Fitting an antibody to RNA 2',3'-cyclic phosphodiesterase

How does a binder grip a surface where oily and charged side chains lie side by side? This largely helical site on RNA 2',3'-cyclic phosphodiesterase mixes leucine and valine with glutamate and lysine. Burying hydrocarbon generally pays, but taking a charge out of water is costly unless it finds a partner.

The target: MSENRHYFIGIHIPEQLASQIKKDIDQRSGLSFQKWTAPHDYHVTLIFLGAISEERLKKIIELLEVLSKEAAAFSLELNEVGQFGTKERPRVFFAKPDESEPLMLLREKVKEAVLSAGHPVEKRPFHPHMTIARKWNADHSFAEQAPLRKEPYVIEVSSITLYEIRPRETPRYYAIKQFALHK

The starting antibody Fv: VH: QVQLVQSGAEVKKPGSSVKVSCKASGYSSDDTGISWVRQAPGQGLEYLGIILPEIDFANYNEKFKGRVTITADKSTSTAYMELSSLRSEDTAVYYCARRIVVEDEGPVIDFVWGQGTMVTVSS VL: DVVMTQSPLSLPVTLGQPASISCRSSQSLLYSNGNTDLYWFQQRPGQSPRRLIYKASNRASGVPDRFSGSGSGTDFTLKISRVEAEDVGVYYCMQNGLFSFTFGQGTKLEIK

The predicted pose of the binder on its target:
């Protein structure tokens, strides 16, 4: 039994779309990472919660219910790729959504809900991304990657999801609750 | 369809407290809660805070930290705003407003306003 | 804290002429287009405020098309193409957070 379960709030990637993206990635040569995100675990994190008491988690859930009635669903385009860490040996390889004001607004509302529950939020700037792989694992340097495909993938953001991280399970990111956004 | 009826006008001395009530009538929705806003004579609108009674949650404008308390009694559909340590600049009309989501235009915010309560602070 | 600053604070207008009201926020928002949770309200004498514009540029239901909103970032404008007698009142911009609201000081529109 895990002693400290970690949680985050994010956007789920629909399975059909996730599978298509994974196919695109698998056709690329020269990518060598220690850990690959499974398509069913693809997501865009809005707010990482980490370890949290049951009392605060319950309050966050209540506030996210309020938020969901006030936030509109929107479309999000995903195409560019990037990395965190060194350019030669990235720690994280990811897909990046196009700039999206609805996404930034949604994240600010989620942040307000979390802070209102008395839980801390990371102070560093929000850089939305979908992690594809972690920890470069080859002697040769990582080569800059082309966008996922010619026409961007379109994600219909119709909900936000509260996830529990279960490191040794499948799926690794277990959906505790989904909050439907206003259509 | 919800109407908000506020308590009557009050005259208070500096340093005292005032508690204004706001009773909801008509169909009751449990949407986004009851907000409090004030308007000093010849001045603009100023937000005080909000209560969401269904989840026992209140949030306040930082400017009024420590002086404002917003509560609700679900059994009577009544919200209360109490402002302490009153000063002459607290003289204003105090409004409660039910914060609602307007669905026909997408999820946007609107308000159903109470009639206002004049609070006069003078020595 | 976000501060909303309106100008002018007093706006006498000749009937039938255009009117323009500015609203400026003290903080640049995280995004740059008109999807800001910025609202315009009208308060007629002796009445409660009425919503005119939501999300910077969208007219509320039942609002005449002579009212229009525009702007992004920190600068927003409400325009009335031809002022009518019924437009007398005070106009407020408001920035909406999830649990916090910030109003401008108000602009009093009067007929000359």
């Amino acid at each position: 039994m895990s002693e400290n379960r970690h949680y985050f709030i994010g956007i789920h990637i629909p399975e059909q779309l996730a599978s298509q993206i994974k196919k695109d990635i698998d056709q690329r040569s020269g990518l060598s990472f220690q850990k690959w995100t499974a398509p069913h675990d693809y997501h865009v994190t809005l707010i990482f919660l980490g370890a949290i008491s049951e009392e605060r988690l319950k309050k966050i859930i209540e506030l996210l219910e309020v938020l969901s009635k006030e936030a509109a669903a929107f479309s999000l385009e995903l195409n560019e790729v990037g990395q965190f860490g060194t350019k030669e040996r990235p720690r994280v390889f990811f897909a990046k959504p196009d700039e999206s004001e609805p996404l930034m607004l949604l994240r600010e509302k989620v942040k307000e809900a979390v802070l209102s529950a008395g839980h801390p939020v990371e102070k560093r700037p929000f850089h939305p991304h979908m992690t594809i792989a972690r920890k470069w694992n080859a002697d040769h340097s990582f080569a800059e990657q082309a966008p996922l495909r010619k026409e961007p993938y379109v994600i219909e953001v119709s909900s936000i999801t509260l996830y529990e991280i279960r490191p040794r399970e499948t799926p690794r990111y277990y959906a505790i609750k989904q909050f439907a956004l206003h259509k | 369809q919800v109407q908000l009826v506020q308590s009557g006008a009050e005259v208070k001395k500096p340093g005292s407290s005032v508690k204004v009530s706001c009773k909801a009538s008509g169909y009751s929705s449990d949407d986004t809660g009851i907000s409090w806003v004030r308007q000093a004579p010849g001045q603009g609108l100023e937000y005080l805070g909000i209560i969401l009674p269904e989840i026992d949650f209140a949030n306040y404008n930082e400017k009024f930290k420590g002086r404002v308390t917003i509560t609700a009694d679900k059994s009577t559909s009544t919200a209360y705003m109490e402002l302490s340590s009153l000063r002459s600049e607290d003289t204003a009309v105090y409004y409660c407003a039910r914060r609602i989501v307007v669905e026909d235009e997408g999820p946007v915010i609107d308000f159903v306003w109470g009639q206002g309560t004049m609070v006069t602070v003078s020595s | 804290d976000v501060v909303m600053t309106q100008s002018p604070l007093s706006l006498p207008v000749t009937l039938g002429q255009p009117a323009s009201i500015s609203c400026r926020s003290s903080q640049s928002l995280l995004y740059s287009n008109g999807n800001t949770d910025l609202y315009w309200f009208q308060q007629r004498p002796g009445q409660s405020p009425r919503r005119l514009i939501y999300k910077a540029s969208n007219r509320a239901s039942g609002v005449p098309d002579r009212f229009s909103g525009s702007g992004s970032g920190t600068d927003f404008t409400l325009k009335i193409s031809r002022v009518e007698a019924e437009d007398v009142g005070v106009y407020y911009c408001m920035q909406n957070g999830l649990f916090s609201f910030t109003f401008g000081q108000g602009t009093k529109l009067e007929i000359k």

Every structure and outcome here is a model's prediction, and experiments might show otherwise. H: and L: mark the binder's heavy and light chains, and unprefixed residues are the target's. Numbering is sequential along each chain. Each mutant is built on and compared with the working design, the best so far.

Q: What does L:Y31H + L:L98Y do to the starting design?

A: It is expected to reduce affinity. Beforehand, L:Tyr31 in CDR-L1 rests against Leu105, while L:Leu98 in CDR-L3 nestles among Leu67, Glu112 and Ala113 and makes a backbone hydrogen bond to Glu112. The mutant cannot be placed reliably. Tyrosine may be too bulky for the leucine's niche, but either edit could be responsible.

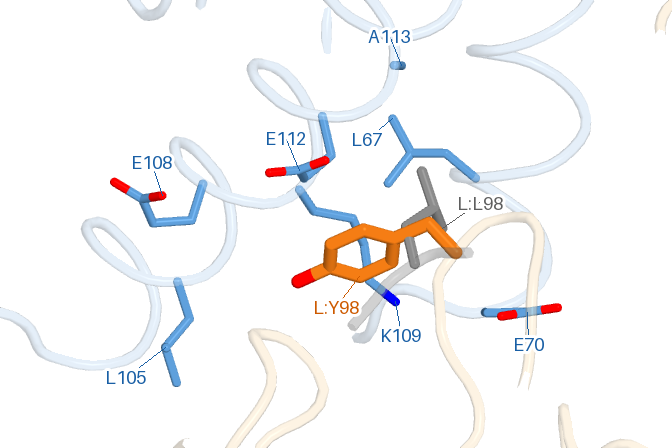
L:L98Y near Leu67, Glu112 and Ala113, with the old side chain gray, the new one orange and target residues blue. Only one of the repeated predictions is pictured each time, with dashes for its possible hydrogen bonds; the text goes by what most predictions agree on, which may be fewer bonds.

Q: And H:V101W + L:Y31E?

A: The modelled interaction gets weaker, and the binding geometry becomes uncertain. H:Val101 in CDR-H3 only grazes Lys69 and Glu70. Tryptophan may crowd that spot, or glutamate may be a poor substitute for the aromatic ring beside Leu105.

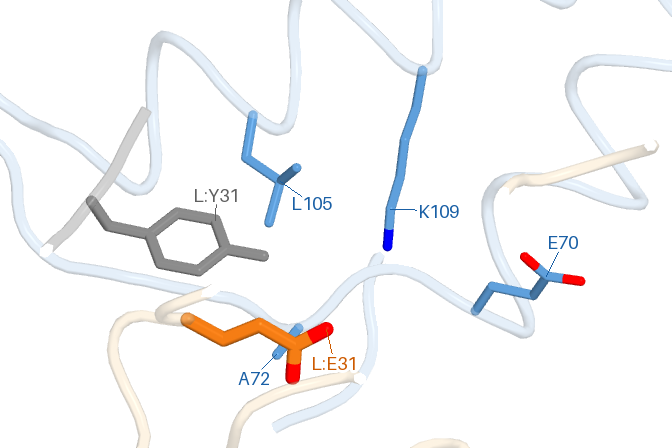
L:Y31E with Glu70, Ala72, Leu105 and Lys109, the old binder overlaid on the new pose.

Q: What about H:P107G + L:G97T, one edit in each third loop?

A: This is computed to be unfavorable. H:Pro107 lies against Glu70, Ala72 and His182, and L:Gly97 brushes Glu112. No dependable structure emerges for the mutant, but a branched threonine might disturb the loop that presents L:Leu98.

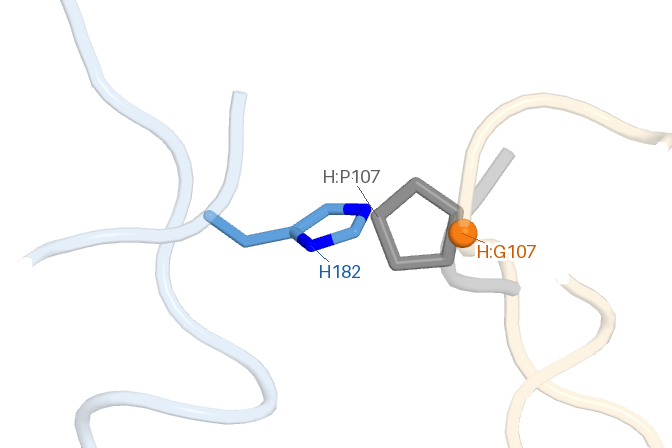
H:P107G with His182, the old binder overlaid on the new pose.

Q: How does H:N59F + L:N35T + L:F99N fare?

A: It is expected to reduce affinity, leaving no clear pose. H:Asn59 in CDR-H2 skims Ser116, and L:Asn35 in CDR-L1 has no lasting contact. L:Phe99 in CDR-L3, however, covers Leu63, Glu112 and Ser116, so trading its ring for a small amide is the likeliest cost.

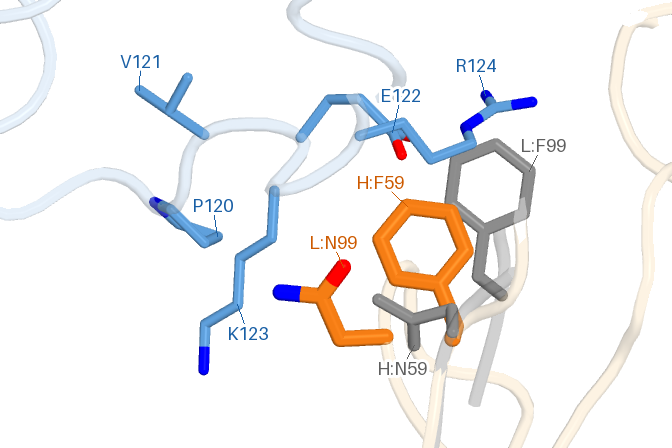
L:F99N + H:N59F with target residues Pro120 through Arg124, old and new binders superimposed.

Q: Suppose CDR-L1 takes L:N33I + L:T36Y?

A: The modelled interaction gets stronger, and both edits enter the working design. Neither position holds the target steadily, before or after. Their neighbors change instead: L:Ser28 meets Glu101, L:Leu30 meets Pro102, and L:Tyr31 leaves Leu105 for Ala72. The benefit may therefore come indirectly, through the loop's shape.

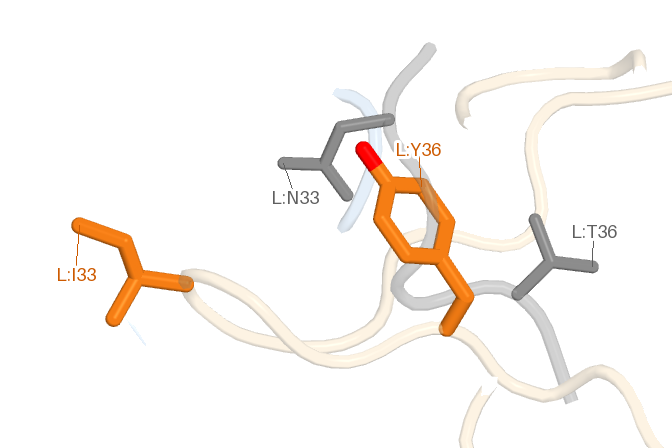
L:N33I + L:T36Y in overlay, with no target residue close enough to draw.

Q: What follows from H:P107G + L:S32K + L:N35K?

A: This mutant is expected to enhance affinity, and all three edits are kept. L:Ser32 only brushes Ala72, Ala73, Phe74 and Pro102, whereas the longer lysine hydrogen-bonds to the backbone of Lys183. L:Lys35 has no steady partner, and H:Gly107 retains just a light touch on His182. The new bond may explain the gain, and the proline's packing appears dispensable.

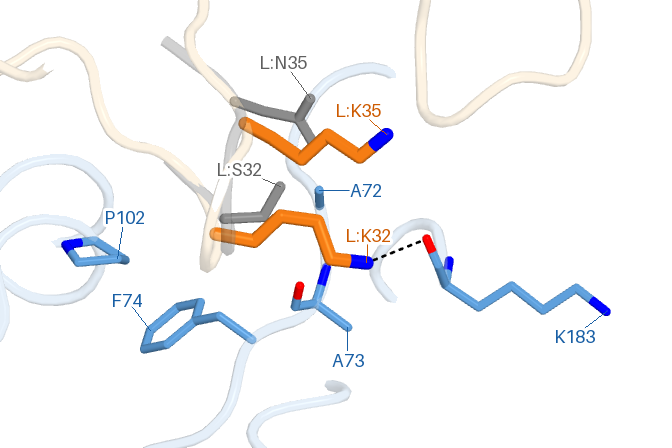
L:S32K + L:N35K with Ala72, Phe74, Pro102 and Lys183.

Q: What of H:T32K + L:L98H?

A: It is computed to be strongly unfavorable, with no trustworthy placement. H:Thr32 in CDR-H1 hardly reaches Glu70, so suspicion falls more on the polar histidine, which replaces a leucine seated against hydrophobic Leu67 and Ala113.

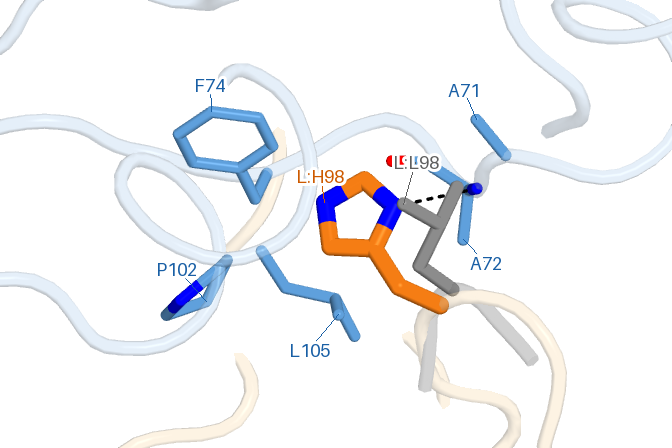
L:L98H in overlay, with Ala72, Phe74, Pro102 and Leu105.

Q: And H:R99A + L:K32N?

A: The modelled interaction gets much weaker, and the pose is unresolved. Alanine cannot make the salt bridge from H:Arg99 in CDR-H3 to Glu70, and asparagine is probably too short to reach the Lys183 backbone. The two costs cannot be separated.

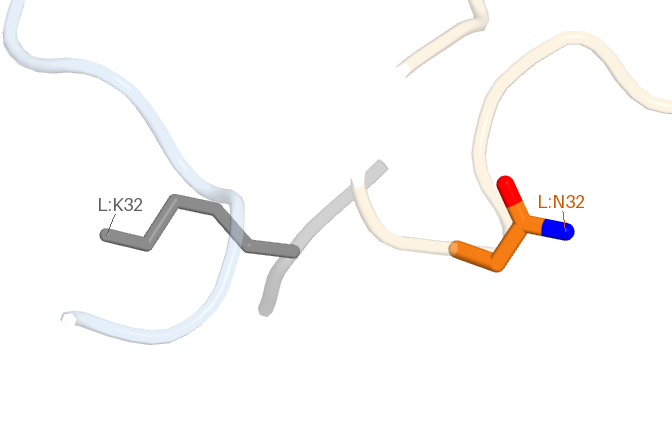
L:K32N in overlay, with no target residue within drawing range.

Q: What happens with L:Y31L + L:K32S?

A: Expected affinity falls sharply. The tyrosine's contact with Ala72 and the lysine's bond to Lys183 vanish, and neither replacement finds a steady partner. The binder also shifts, taking L:Ser28 and L:Leu30 off Glu101, which suggests that this loop's contacts depend on one another.

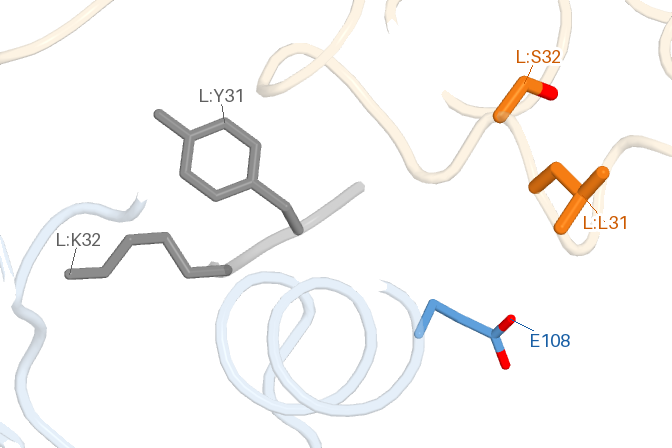
L:Y31L + L:K32S with Glu108, old and new binders superimposed.

Q: How about H:E103P + L:S100T?

A: The pair is computed to be favorable and joins the working design. In CDR-H3, H:Glu103 has no stable contact, but its proline replacement makes a backbone hydrogen bond to His182, and H:Val101 settles against Glu70. Proline may stiffen the loop, and removing a negative charge may help near an acidic surface. In CDR-L3, L:Thr100 grazes Glu112 just as serine does.

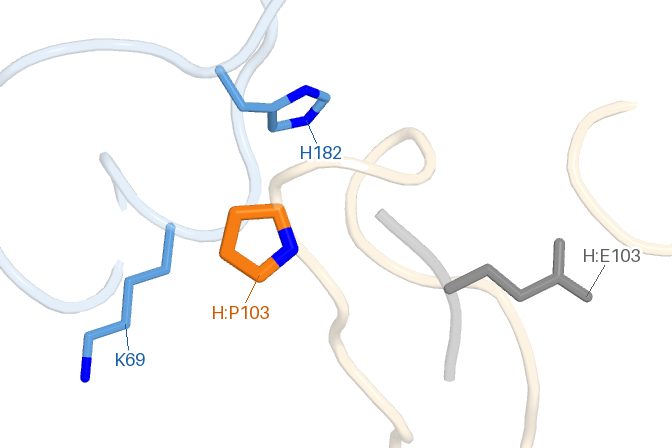
H:E103P in overlay, with Lys69 and His182.

Q: Where does H:S28T + L:D37L + L:G97T lead?

A: To a much weaker modelled interaction, without a reliable pose. H:Ser28 in CDR-H1 has no steady contact to lose. Leucine removes the salt bridge from L:Asp37 in CDR-L1 to Lys109, and threonine again replaces the glycine near Glu112. L:G97T has now appeared in two unfavorable mutants, which makes it a suspect without proving the case.

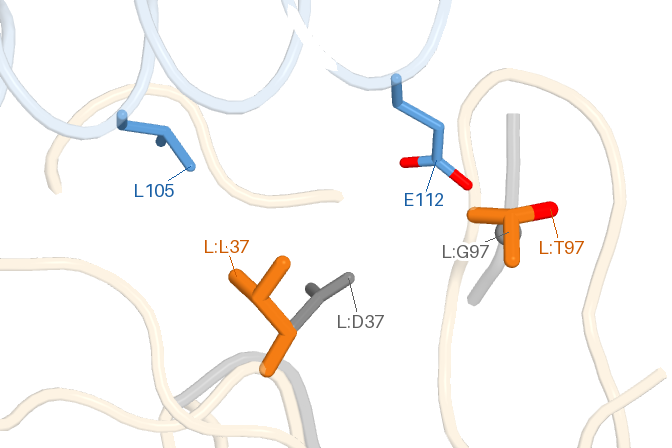
L:D37L + L:G97T in overlay, with Leu105 and Glu112.

Q: What does H:R99Y + L:L30V + L:G97A do?

A: It is expected to reduce affinity greatly, and the new contacts cannot be read with confidence. Tyrosine lacks arginine's charge for Glu70, valine shortens the side chain lying on Glu101 and Pro102, and alanine restricts the backbone near Glu112. Any of these could contribute.

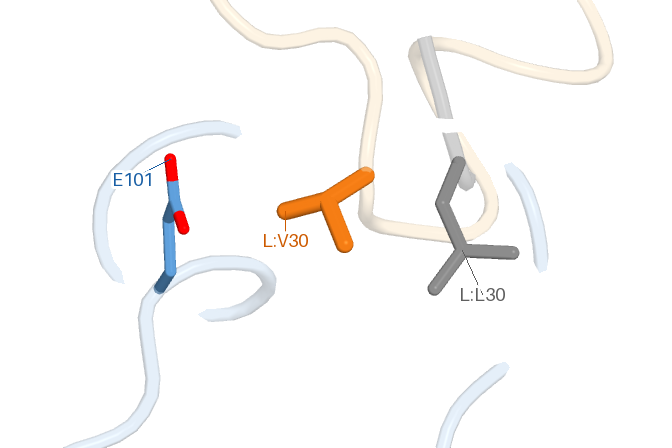
L:L30V with Glu101, old and new binders superimposed.

Q: And H:G33R + L:K32T + L:F99L?

A: This is computed to be highly unfavorable, with no settled geometry. A large arginine enters CDR-H1 where glycine has no lasting contact, the lysine that bonds to Lys183 goes, and so does the ring over Leu63 and Ser116. Leucine may not match that ring's broad face, though the other edits cloud the inference.

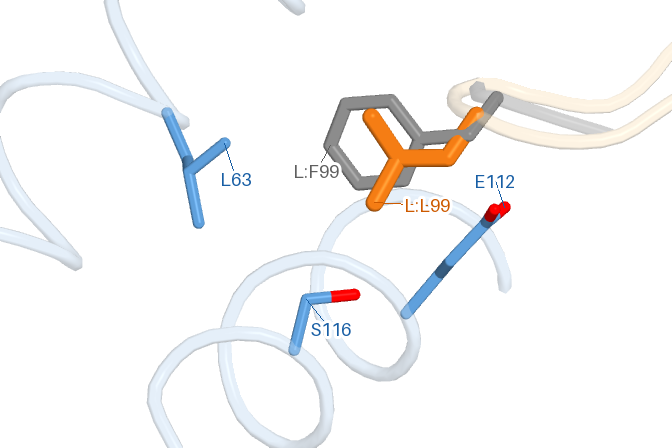
L:F99L with Leu63, Glu112 and Ser116.

Q: What comes of L:G34L + L:D37L + L:N96G?

A: It is expected to enhance affinity and becomes the working design. L:Leu37 gives up aspartate's salt bridge to Lys109 for hydrophobic contact with Leu105. L:Leu34, like the glycine before it, has no steady partner, and L:Gly96 in CDR-L3 drops asparagine's faint contacts with Glu70 and Lys109. The binder shifts: L:Ser28 and L:Leu30 leave Glu101, L:Ile33 takes it up, L:Leu30 reaches Glu108, and L:Lys32 forms a salt bridge with Glu99. Since L:D37L also appears in a strongly unfavorable mutant, the accompanying edits evidently matter.

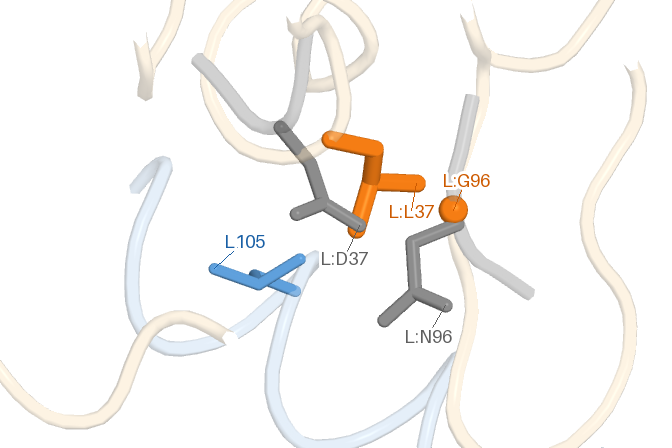
L:D37L + L:N96G in overlay, with Leu105.

Q: What if L:I33N + L:K35N restores two original asparagines?

A: The modelled interaction gets far weaker. In the working design, L:Ile33 lies across Glu101, Met104, Leu105 and Glu108, and L:Lys35 forms a salt bridge with Glu101. Neither asparagine holds the target. As the pose moves, L:Leu34 finds Glu101 and Met104, but L:Leu37 loses Leu105 and L:Phe99 loses Val66. Residues that arrive without contacts can apparently become important after later edits.

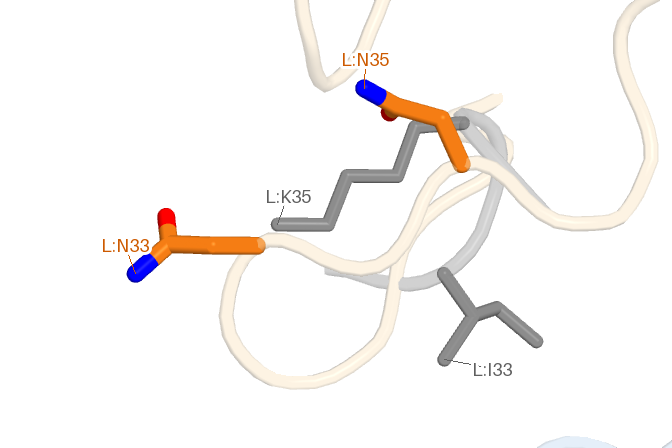
L:I33N + L:K35N in overlay, with no target residue near enough to show.

The best design, computed to be far more favorable than the start, carries H:E103P + H:P107G + L:S32K + L:N33I + L:G34L + L:N35K + L:T36Y + L:D37L + L:N96G + L:S100T.

Its sequence: VH: QVQLVQSGAEVKKPGSSVKVSCKASGYSSDDTGISWVRQAPGQGLEYLGIILPEIDFANYNEKFKGRVTITADKSTSTAYMELSSLRSEDTAVYYCARRIVVPDEGGVIDFVWGQGTMVTVSS VL: DVVMTQSPLSLPVTLGQPASISCRSSQSLLYKILKYLLYWFQQRPGQSPRRLIYKASNRASGVPDRFSGSGSGTDFTLKISRVEAEDVGVYYCMQGGLFTFTFGQGTKLEIK

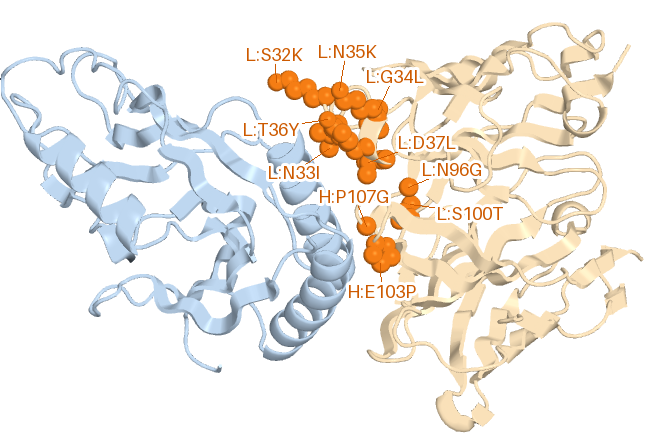
The final complex, with the target pale blue, the binder pale orange and the changed side chains as orange spheres.

So what does this target want? The predictions favor a hydrophobic core, with L:Leu98 on Leu67, aromatic L:Phe99 and H:Phe57 on Leu63 and Ser116, H:Leu52 on Val66, and H:Ile55 against Glu62. Backbone hydrogen bonds tie CDR-L3 to Glu112 and H:Ile55 to Lys59. A second patch sets the nonpolar surfaces of L:Ile33, L:Tyr36 and L:Leu37 against Leu105. Around these, the predictions favor positive partners for the glutamates: H:Arg99 for Glu70, L:Lys32 for Glu99 and L:Lys35 for Glu101.

They disfavor mutants that remove those charges, put more polar side chains at L:Ile33, L:Leu98 or L:Phe99, enlarge L:Gly97 or replace L:Tyr31. Because every mutant combines edits, each of these preferences remains an inference.